Mutating an antibody Fv against a DUF739 family protein

The target, a DUF739 family protein from Eubacteriales Family XIII. Incertae Sedis: MLYIFDYSNLIKAIFDKGFSSKDVAEILEIPERNYLLKLNNQEEFTQREISILVENVLKLPPESIPEYFFQKCK

The starting antibody: VH: QVQLVQSGAEVKKPGASVKVSCKASGYSFLGFIIHWVRQAPGQRLEWMGWINPKRGNSKYSQKFQGRVTITRDTSASTAYMELSSLRSEDTAVYYCAGMPKDDDPDLPRFYWGQGTLVTVSS VL: DIQMTQSPSTLSASVGDRVTITCRASQSVEEYLAWYQQKPGKAPKLLIYDADTLASGVPSRFSGSGSGTEFTLTISSLQPDDFATYYCQQVLIVPWTFGQGTKVEIK

Predicted starting complex, target first:
């Protein structure tokens, strides 16, 4: 089953930290287009990518993961 | 050369359905995300949805949810957009747009089909 | 949804004029902005992508600039072929959204 998630909280938090999509893609060690595909639900984030974004980029504890990655689209 | 070639113009009555095709050539069909966009006369372009041909997953604009279905045939390198319960307001030119997944600097960010006029009239 | 607003809606100009069209996004789209030229009865033609990258086969008199929420399309010396309607489009996040268009007319 393919889920569609609302990443608006994630996008805002990354922007507020001053990261561009290029910066994030470099940190995740993936191509920039691949990162954009994930943001648009065209590809899925891996567990590694979720952990890096929450813990290393956003500097938040793992308990924050649902707020950023598992919000349902309306 | 990379091309997205769409099916020909259609005339439909209100309440009918239309299915527009978009055939990719010159680049791997599975390497695209295919988007559908329309333009009613005198109006701005309006996004309808996307499909990832490799995975078969899609997302539709909330405006068209329940009336639009976007599918593909990977063996034919072709995407389809079907719009049901047509109204006169659905008269528009319908475009497919292919966004390569590849980060190759020699590739454009996206390619457009030539457009398909759908006229809905009584 | 990210709203895209163009200005001006209509612009009268003469051959040889420098033309500038602006596009504003309701929130940052970074550099993920495209510009199109559209003539009556024709499909939109891609001019600029990634805010400032000229598409293949597009004359060098076209240029784009900007990032974040504010972008410009510039035609350095307007030619007869350039009388058309121009649209911006954000491509950061679906739904893709387009500006309302700027019609460039002969003075």
């Amino acid at each position: 089953m393919l889920y569609i998630f609302d990443y608006s909280n994630l996008i805002k938090a990354i922007f507020d930290k001053g990261f561009s999509s290029k910066d994030v893609a470099e940190i995740l060690e993936i191509p920039e287009r691949n990162y954009l595909l994930k943001l648009n639900n065209q590809e899925e984030f891996t567990q590694r990518e979720i952990s890096i974004l929450v813990e290393n980029v956003l500097k938040l504890p793992p308990e924050s993961i649902p707020e950023y990655f598992f919000q349902k689209c309306k | 050369q990379v091309q997205l070639v769409q099916s020909g113009a259609e005339v439909k009555k209100p309440g009918a359905s239309v299915k527009v095709s978009c055939k990719a050539s010159g680049y791997s069909f599975l390497g695209f995300i295919i988007h559908w966009v329309r333009q009613a006369p005198g109006q701005r372009l309006e996004w309808m949805g996307w499909i990832n041909p490799k995975r078969g997953n899609s997302k539709y604009s909330q405006k068209f949810q329940g009336r639009v279905t976007i599918t593909r045939d990977t063996s034919a390198s072709t995407a389809y957009m079907e719009l049901s319960s047509l109204r006169s307001e659905d008269t528009a030119v319908y475009y497919c747009a292919g966004m390569p997944k590849d980060d190759d600097p020699d590739l454009p960010r996206f390619y457009w089909g030539q457009g398909t006029l759908v006229t809905v009239s009584s | 949804d990210i709203q895209m607003t163009q200005s001006p809606s209509t612009l009268s100009a003469s051959v040889g004029d420098r033309v500038t069209i602006t596009c504003r996004a309701s929130q940052s789209v970074e550099e993920y902005l495209a510009w199109y030229q559209q003539k009556p009865g024709k499909a939109p033609k891609l001019l600029i992508y990634d805010a400032d990258t000229l598409a293949s086969g597009v004359p060098s008199r076209f240029s784009g600039s900007g990032s974040g929420t504010e972008f410009t399309l510039t035609i350095s010396s307007l030619q007869p072929d350039d009388f058309a309607t121009y649209y911006c489009q954000q491509v950061l996040i679906v739904p893709w959204t387009f500006g309302q268009g700027t019609k460039v007319e002969i003075k």

The site spans the target's helical residues S21, E32, R33, L36, L37, L39 and N40, the loop from N41 to E44, and L2 and I4 near the amino terminus. Numbering is sequential along each chain, and residues without a heavy-chain or light-chain label belong to the target. Every structure and outcome here is a model's prediction, not a laboratory measurement. The starting antibody is the first running best.

Problem. Heavy-chain K101 rests on L37, while light-chain Y32 touches S21 and L36 and hydrogen-bonds to E32. Should K101->R with Y32->W bind worse than the running best?

Solution. Yes, it is predicted to bind worse. The arginine leaves L37 for a salt bridge with E43, and the tryptophan hydrogen-bonds to S21 instead of E32. Either exchange could be costly.

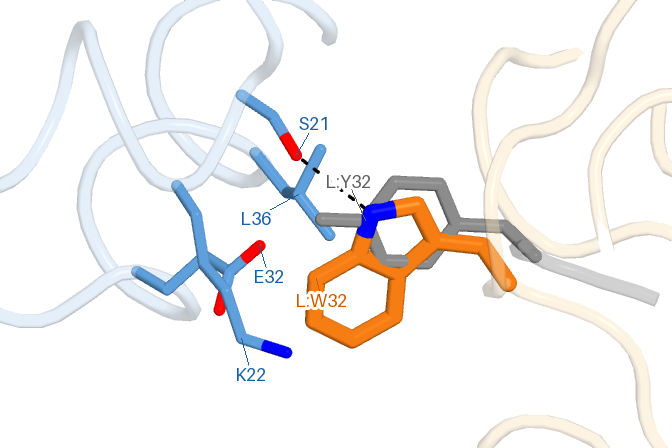
Light-chain Y32->W near S21, E32 and L36, with the old side chain gray, the new one orange and target residues blue. Dashes in these pictures mark polar contacts in a single prediction; only those that persist from model to model count as bonds in the text.

Problem. Heavy-chain I33 lies against L37 and Q42, and light-chain E31 sits near the like-charged E32. Would I33->T with E31->Y make the binder better?

Solution. Probably not; it looks worse. The tyrosine replaces repulsion with a hydrogen bond to E32, but the threonine reaches only Q42. Lost nonpolar bulk may outweigh the gain.

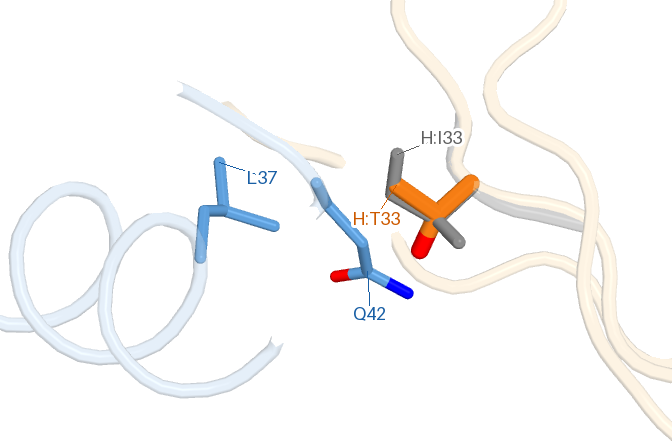
Heavy-chain I33->T near L37 and Q42.

Problem. Heavy-chain K101 touches L37, and light-chain L92 makes a backbone hydrogen bond to N40. Would K101->L with L92->F compromise the hold on the target?

Solution. Unlikely; the predicted hold tightens, and this mutant becomes the running best. The leucine stays on L37, while the phenylalanine keeps the backbone bond and adds packing on I11 and L36. Both suit nonpolar surfaces, so either may contribute.

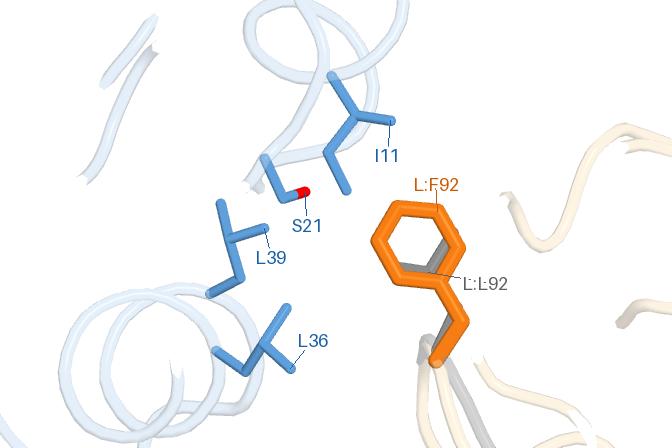
Light-chain L92->F near I11, L36 and L39.

Problem. Heavy-chain P100 hydrogen-bonds to R33 through its backbone, and light-chain F92 covers I11 and L36. Does P100->F with F92->S weaken binding?

Solution. Yes, predicted binding is far weaker. The model cannot place the antibody reliably, so contacts offer no explanation.

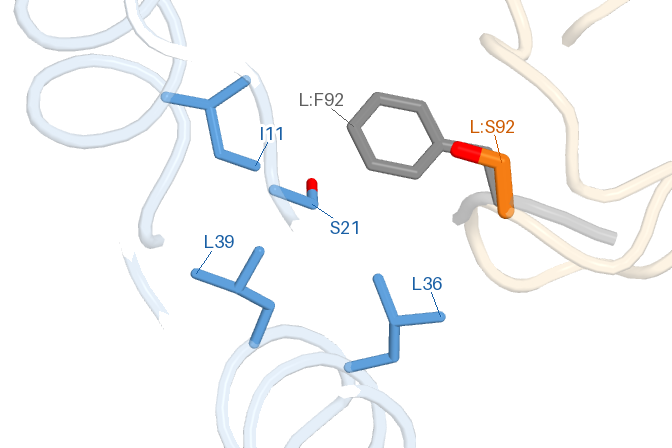
Light-chain F92->S near I11, L36 and L39.

Problem. Heavy-chain D103 touches P31 and R33. Does D103->S improve recognition of the target?

Solution. No; predicted recognition is about the same. The serine retains only P31, suggesting that this aspartate's contact with R33 adds little.

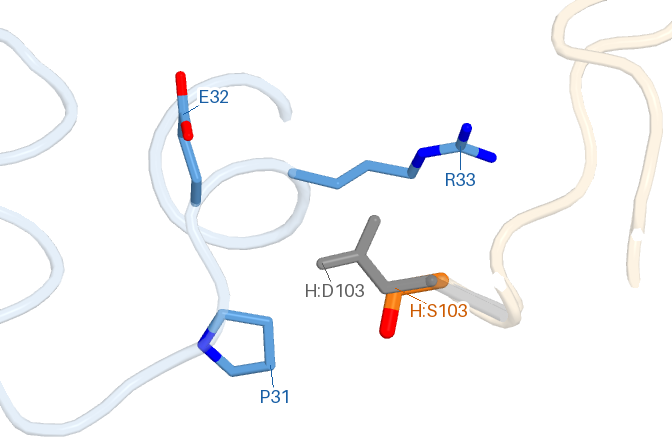
Heavy-chain D103->S near P31, E32 and R33.

Problem. Heavy-chain N52 hydrogen-bonds to the backbone of Q42. Is N52->Q bad news for binding?

Solution. It is predicted to be neither good nor bad. The longer amide makes the same bond, which may explain the tolerance.

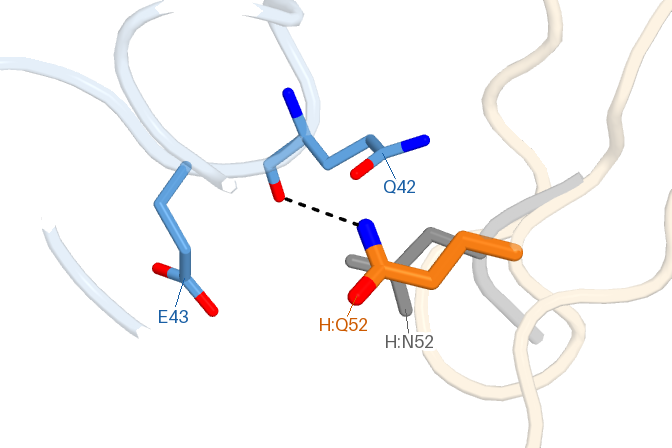
Heavy-chain N52->Q near Q42 and E43.

Problem. Light-chain F92 sits against I11 and L36. Should F92->I bind worse than the running best?

Solution. Yes, far worse in the prediction. The backbone bond to N40 survives, but both nonpolar contacts vanish. Hydrophobicity alone seems insufficient without the ring's reach and shape.

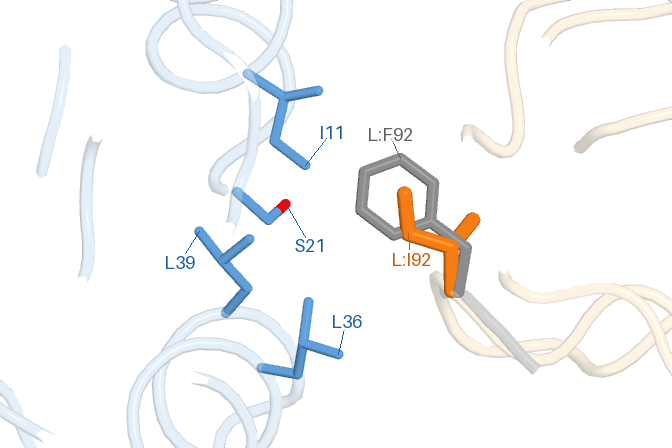
Light-chain F92->I near I11, L36 and L39.

Problem. Neither heavy-chain P108 nor light-chain V29 contacts the target consistently. Would P108->E with V29->I make the binder better?

Solution. Probably not; it looks unchanged. Neither replacement engages the target. Heavy-chain D103 slips off P31 and R33 at no apparent cost.

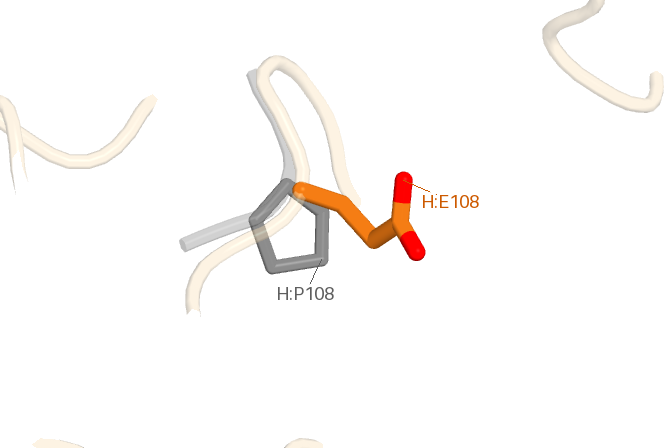
Heavy-chain P108->E, with no target residue close enough to draw.

Problem. Light-chain F92 touches I11 and L36, and light-chain V94 rests on N40 and bonds to it through the backbone. Would F92->Y with V94->G compromise the hold?

Solution. Unlikely; the predicted hold stays about the same. The tyrosine loses I11 but keeps L36, and the glycine keeps only the backbone bond. An aromatic ring on L36 may preserve what matters most.

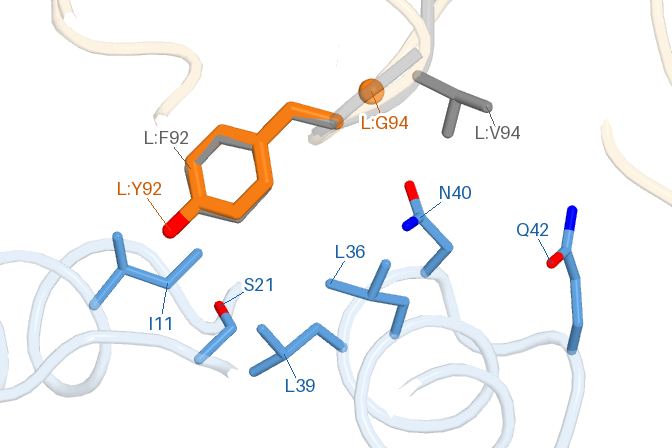
Light-chain F92->Y and V94->G near I11, L36, N40 and Q42.

Problem. Heavy-chain W50 lies against N41 and Q42, while light-chain E30 touches S20 and hydrogen-bonds to S21. Does W50->K with E30->Q weaken binding?

Solution. Yes, predicted binding drops sharply, and no dependable bound arrangement emerges. Losing the broad ring or the carboxylate could be responsible.

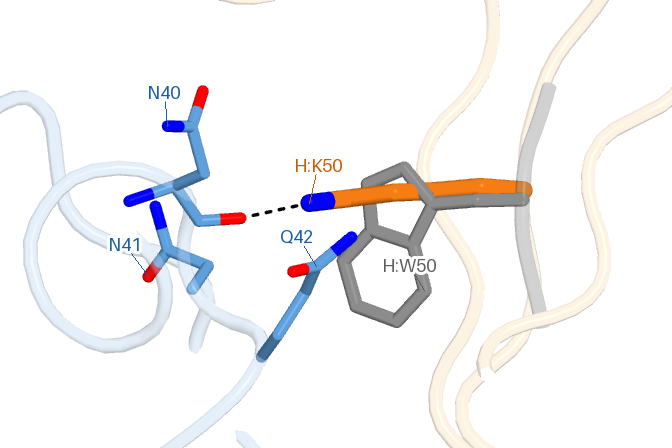
Heavy-chain W50->K near N40, N41 and Q42.

Problem. Light-chain Y32 touches S21 and L36 and hydrogen-bonds to E32. Does Y32->G improve recognition?

Solution. No, predicted recognition worsens greatly. Glycine makes no lasting contact. Tyrosine probably suits this mixed surface by offering both a ring for packing and a hydroxyl for E32.

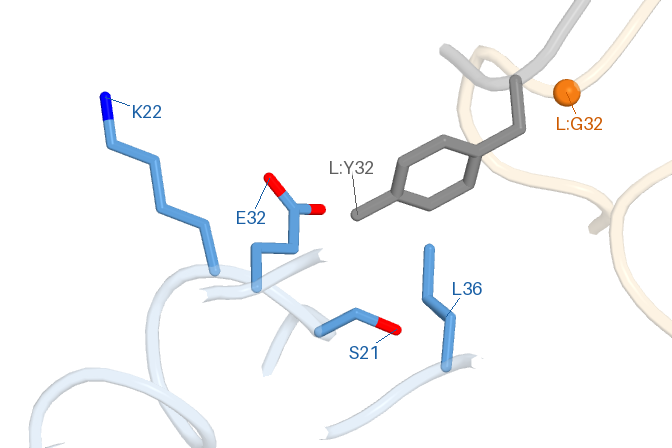
Light-chain Y32->G near S21, E32 and L36.

Problem. Light-chain F92 leans on I11 and L36. Is F92->Q bad news for binding?

Solution. Yes, very bad news in the model. Only the backbone bond to N40 remains. A flexible, polar amide is presumably a poor cover for this hydrophobic patch.

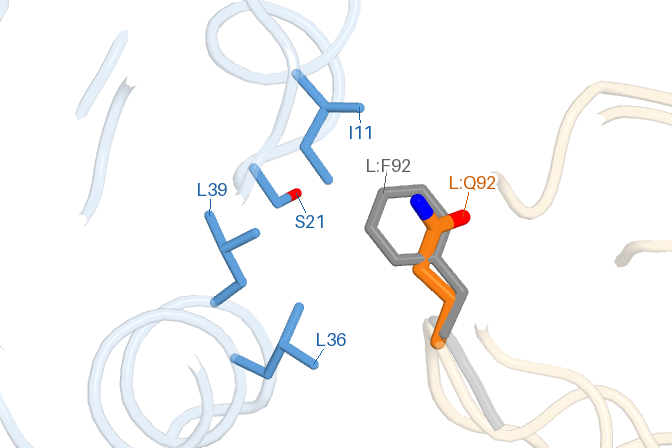
Light-chain F92->Q near I11, L36 and L39.

Problem. Heavy-chain M99 only grazes R33, and heavy-chain P100 bonds to it through the backbone. Should M99->D with P100->I bind worse than the running best?

Solution. No, it is predicted to bind better and becomes the running best. The aspartate forms a salt bridge with R33, and the isoleucine preserves the backbone bond. Charge pairing is a plausible reason, though neither mutation is tested alone.

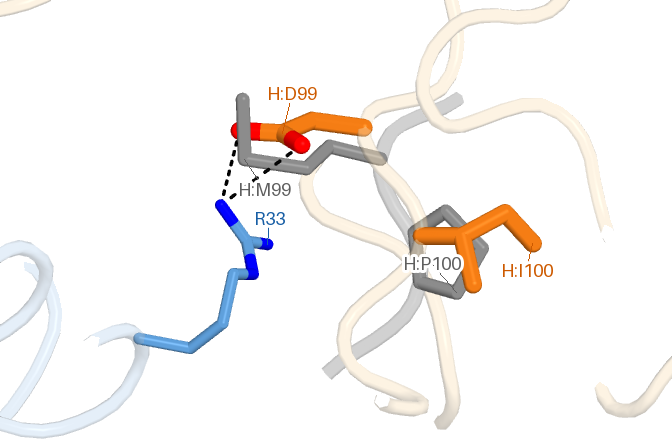
Heavy-chain M99->D and P100->I near R33.

Problem. Heavy-chain P108 has no regular contact with the target. Would P108->E alone make the current binder better?

Solution. Probably not; it looks unchanged. The glutamate finds no partner, likely because it lies too far away. Heavy-chain R55 loses a salt bridge with E43 without evident penalty.

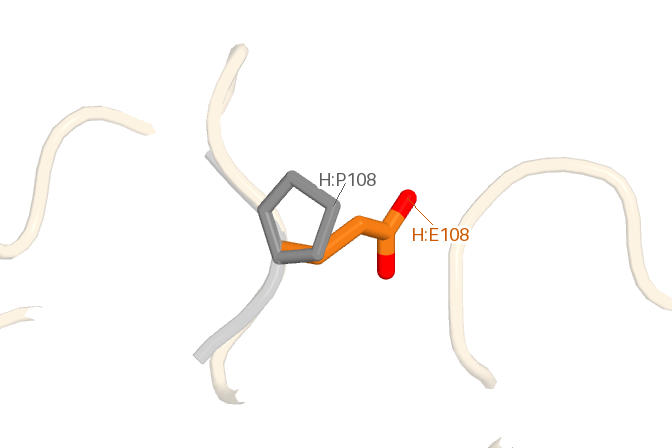
Heavy-chain P108->E, with no target residue within drawing range.

Problem. Heavy-chain I33 touches L37 and Q42, and light-chain F92 touches I11 and L36. Would I33->T with F92->Y compromise the hold?

Solution. Yes, the predicted hold loosens. The threonine merely brushes L37, the tyrosine keeps L36 but not I11, and heavy-chain W50 and K59 lose N41 and I4, respectively. Suspicion falls on I33->T, which has now appeared in two poorer mutants, though never alone.

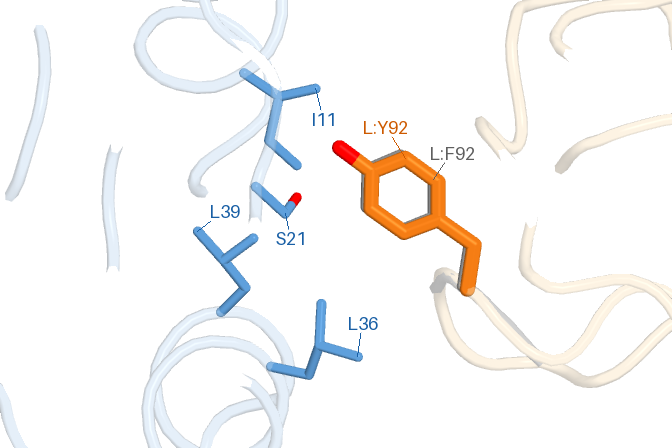
Light-chain F92->Y near I11, L36 and L39.

Problem. Heavy-chain L101 rests on L37, and light-chain F92 on I11 and L36. Does L101->W with F92->H weaken binding?

Solution. Yes, predicted binding is far weaker. The tryptophan touches both R33 and L37, but the histidine keeps only the backbone bond to N40. Its smaller, more polar ring is the likelier cause, given the other substitutions there.

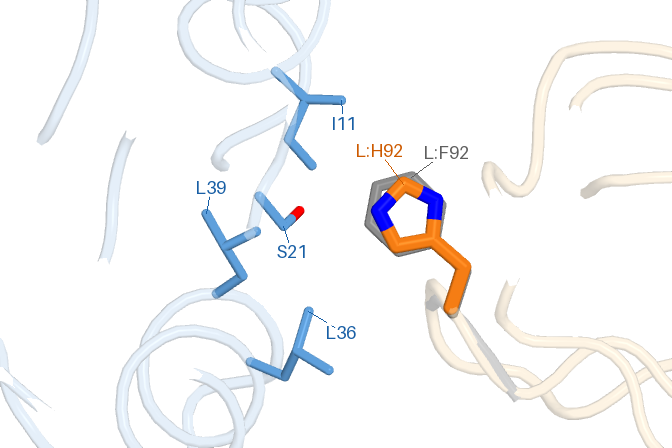
Light-chain F92->H near I11, L36 and L39.

Problem. Light-chain V94 packs against N40 and bonds to it through the backbone. Does V94->Y improve recognition?

Solution. Yes, predicted recognition improves, making this the running best. The tyrosine keeps both interactions and extends to Q42, probably because its ring can lie along the polar amides. Nearby, heavy-chain N52 shifts its bond to the Q42 side chain, heavy-chain R55 bonds to the Q42 backbone, and heavy-chain W50 trades N41 for I4. Heavy-chain I33 lets go of L37.

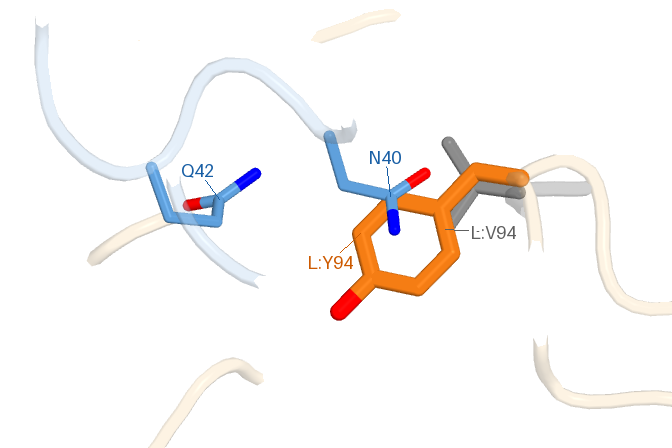
Light-chain V94->Y near N40 and Q42.

The best design overall carries heavy-chain M99->D, P100->I and K101->L with light-chain L92->F and V94->Y. It is predicted to bind far better than the start, with a confidently modelled interface.

Its sequence: VH: QVQLVQSGAEVKKPGASVKVSCKASGYSFLGFIIHWVRQAPGQRLEWMGWINPKRGNSKYSQKFQGRVTITRDTSASTAYMELSSLRSEDTAVYYCAGDILDDDPDLPRFYWGQGTLVTVSS VL: DIQMTQSPSTLSASVGDRVTITCRASQSVEEYLAWYQQKPGKAPKLLIYDADTLASGVPSRFSGSGSGTEFTLTISSLQPDDFATYYCQQVFIYPWTFGQGTKVEIK

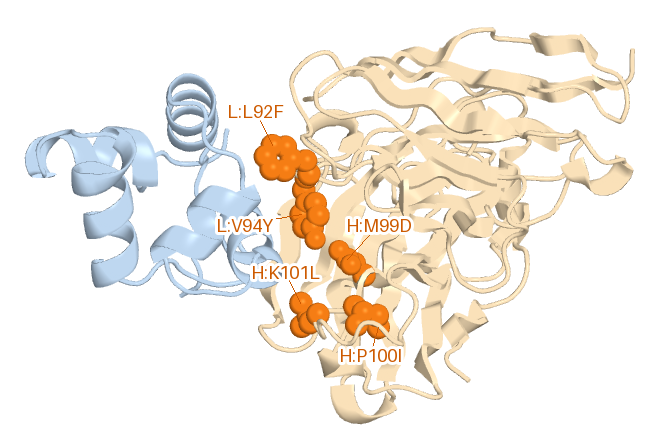
The final complex, with the target pale blue, the binder pale orange and side chains that differ from the start as orange spheres.

The predictions favor aromatic side chains at three light-chain positions: phenylalanine at 92 over I11 and L36, tyrosine at 32 between S21, E32 and L36, and tyrosine at 94 along N40 and Q42. Backbone hydrogen bonds from light-chain 92 and 94 to N40 persist, but the one at 92 appears insufficient without the ring's packing.

With less certainty, since these positions change only in pairs, the predictions favor an acid at heavy-chain 99 facing R33, leucine at heavy-chain 101 against L37, and keeping heavy-chain I33, heavy-chain W50 and light-chain E30. The tested changes at heavy-chain 52, 103 and 108 and light-chain 29 look neutral. Above all, the predictions argue against removing the ring at light-chain 32 or replacing light-chain F92 with a branched aliphatic or smaller polar side chain.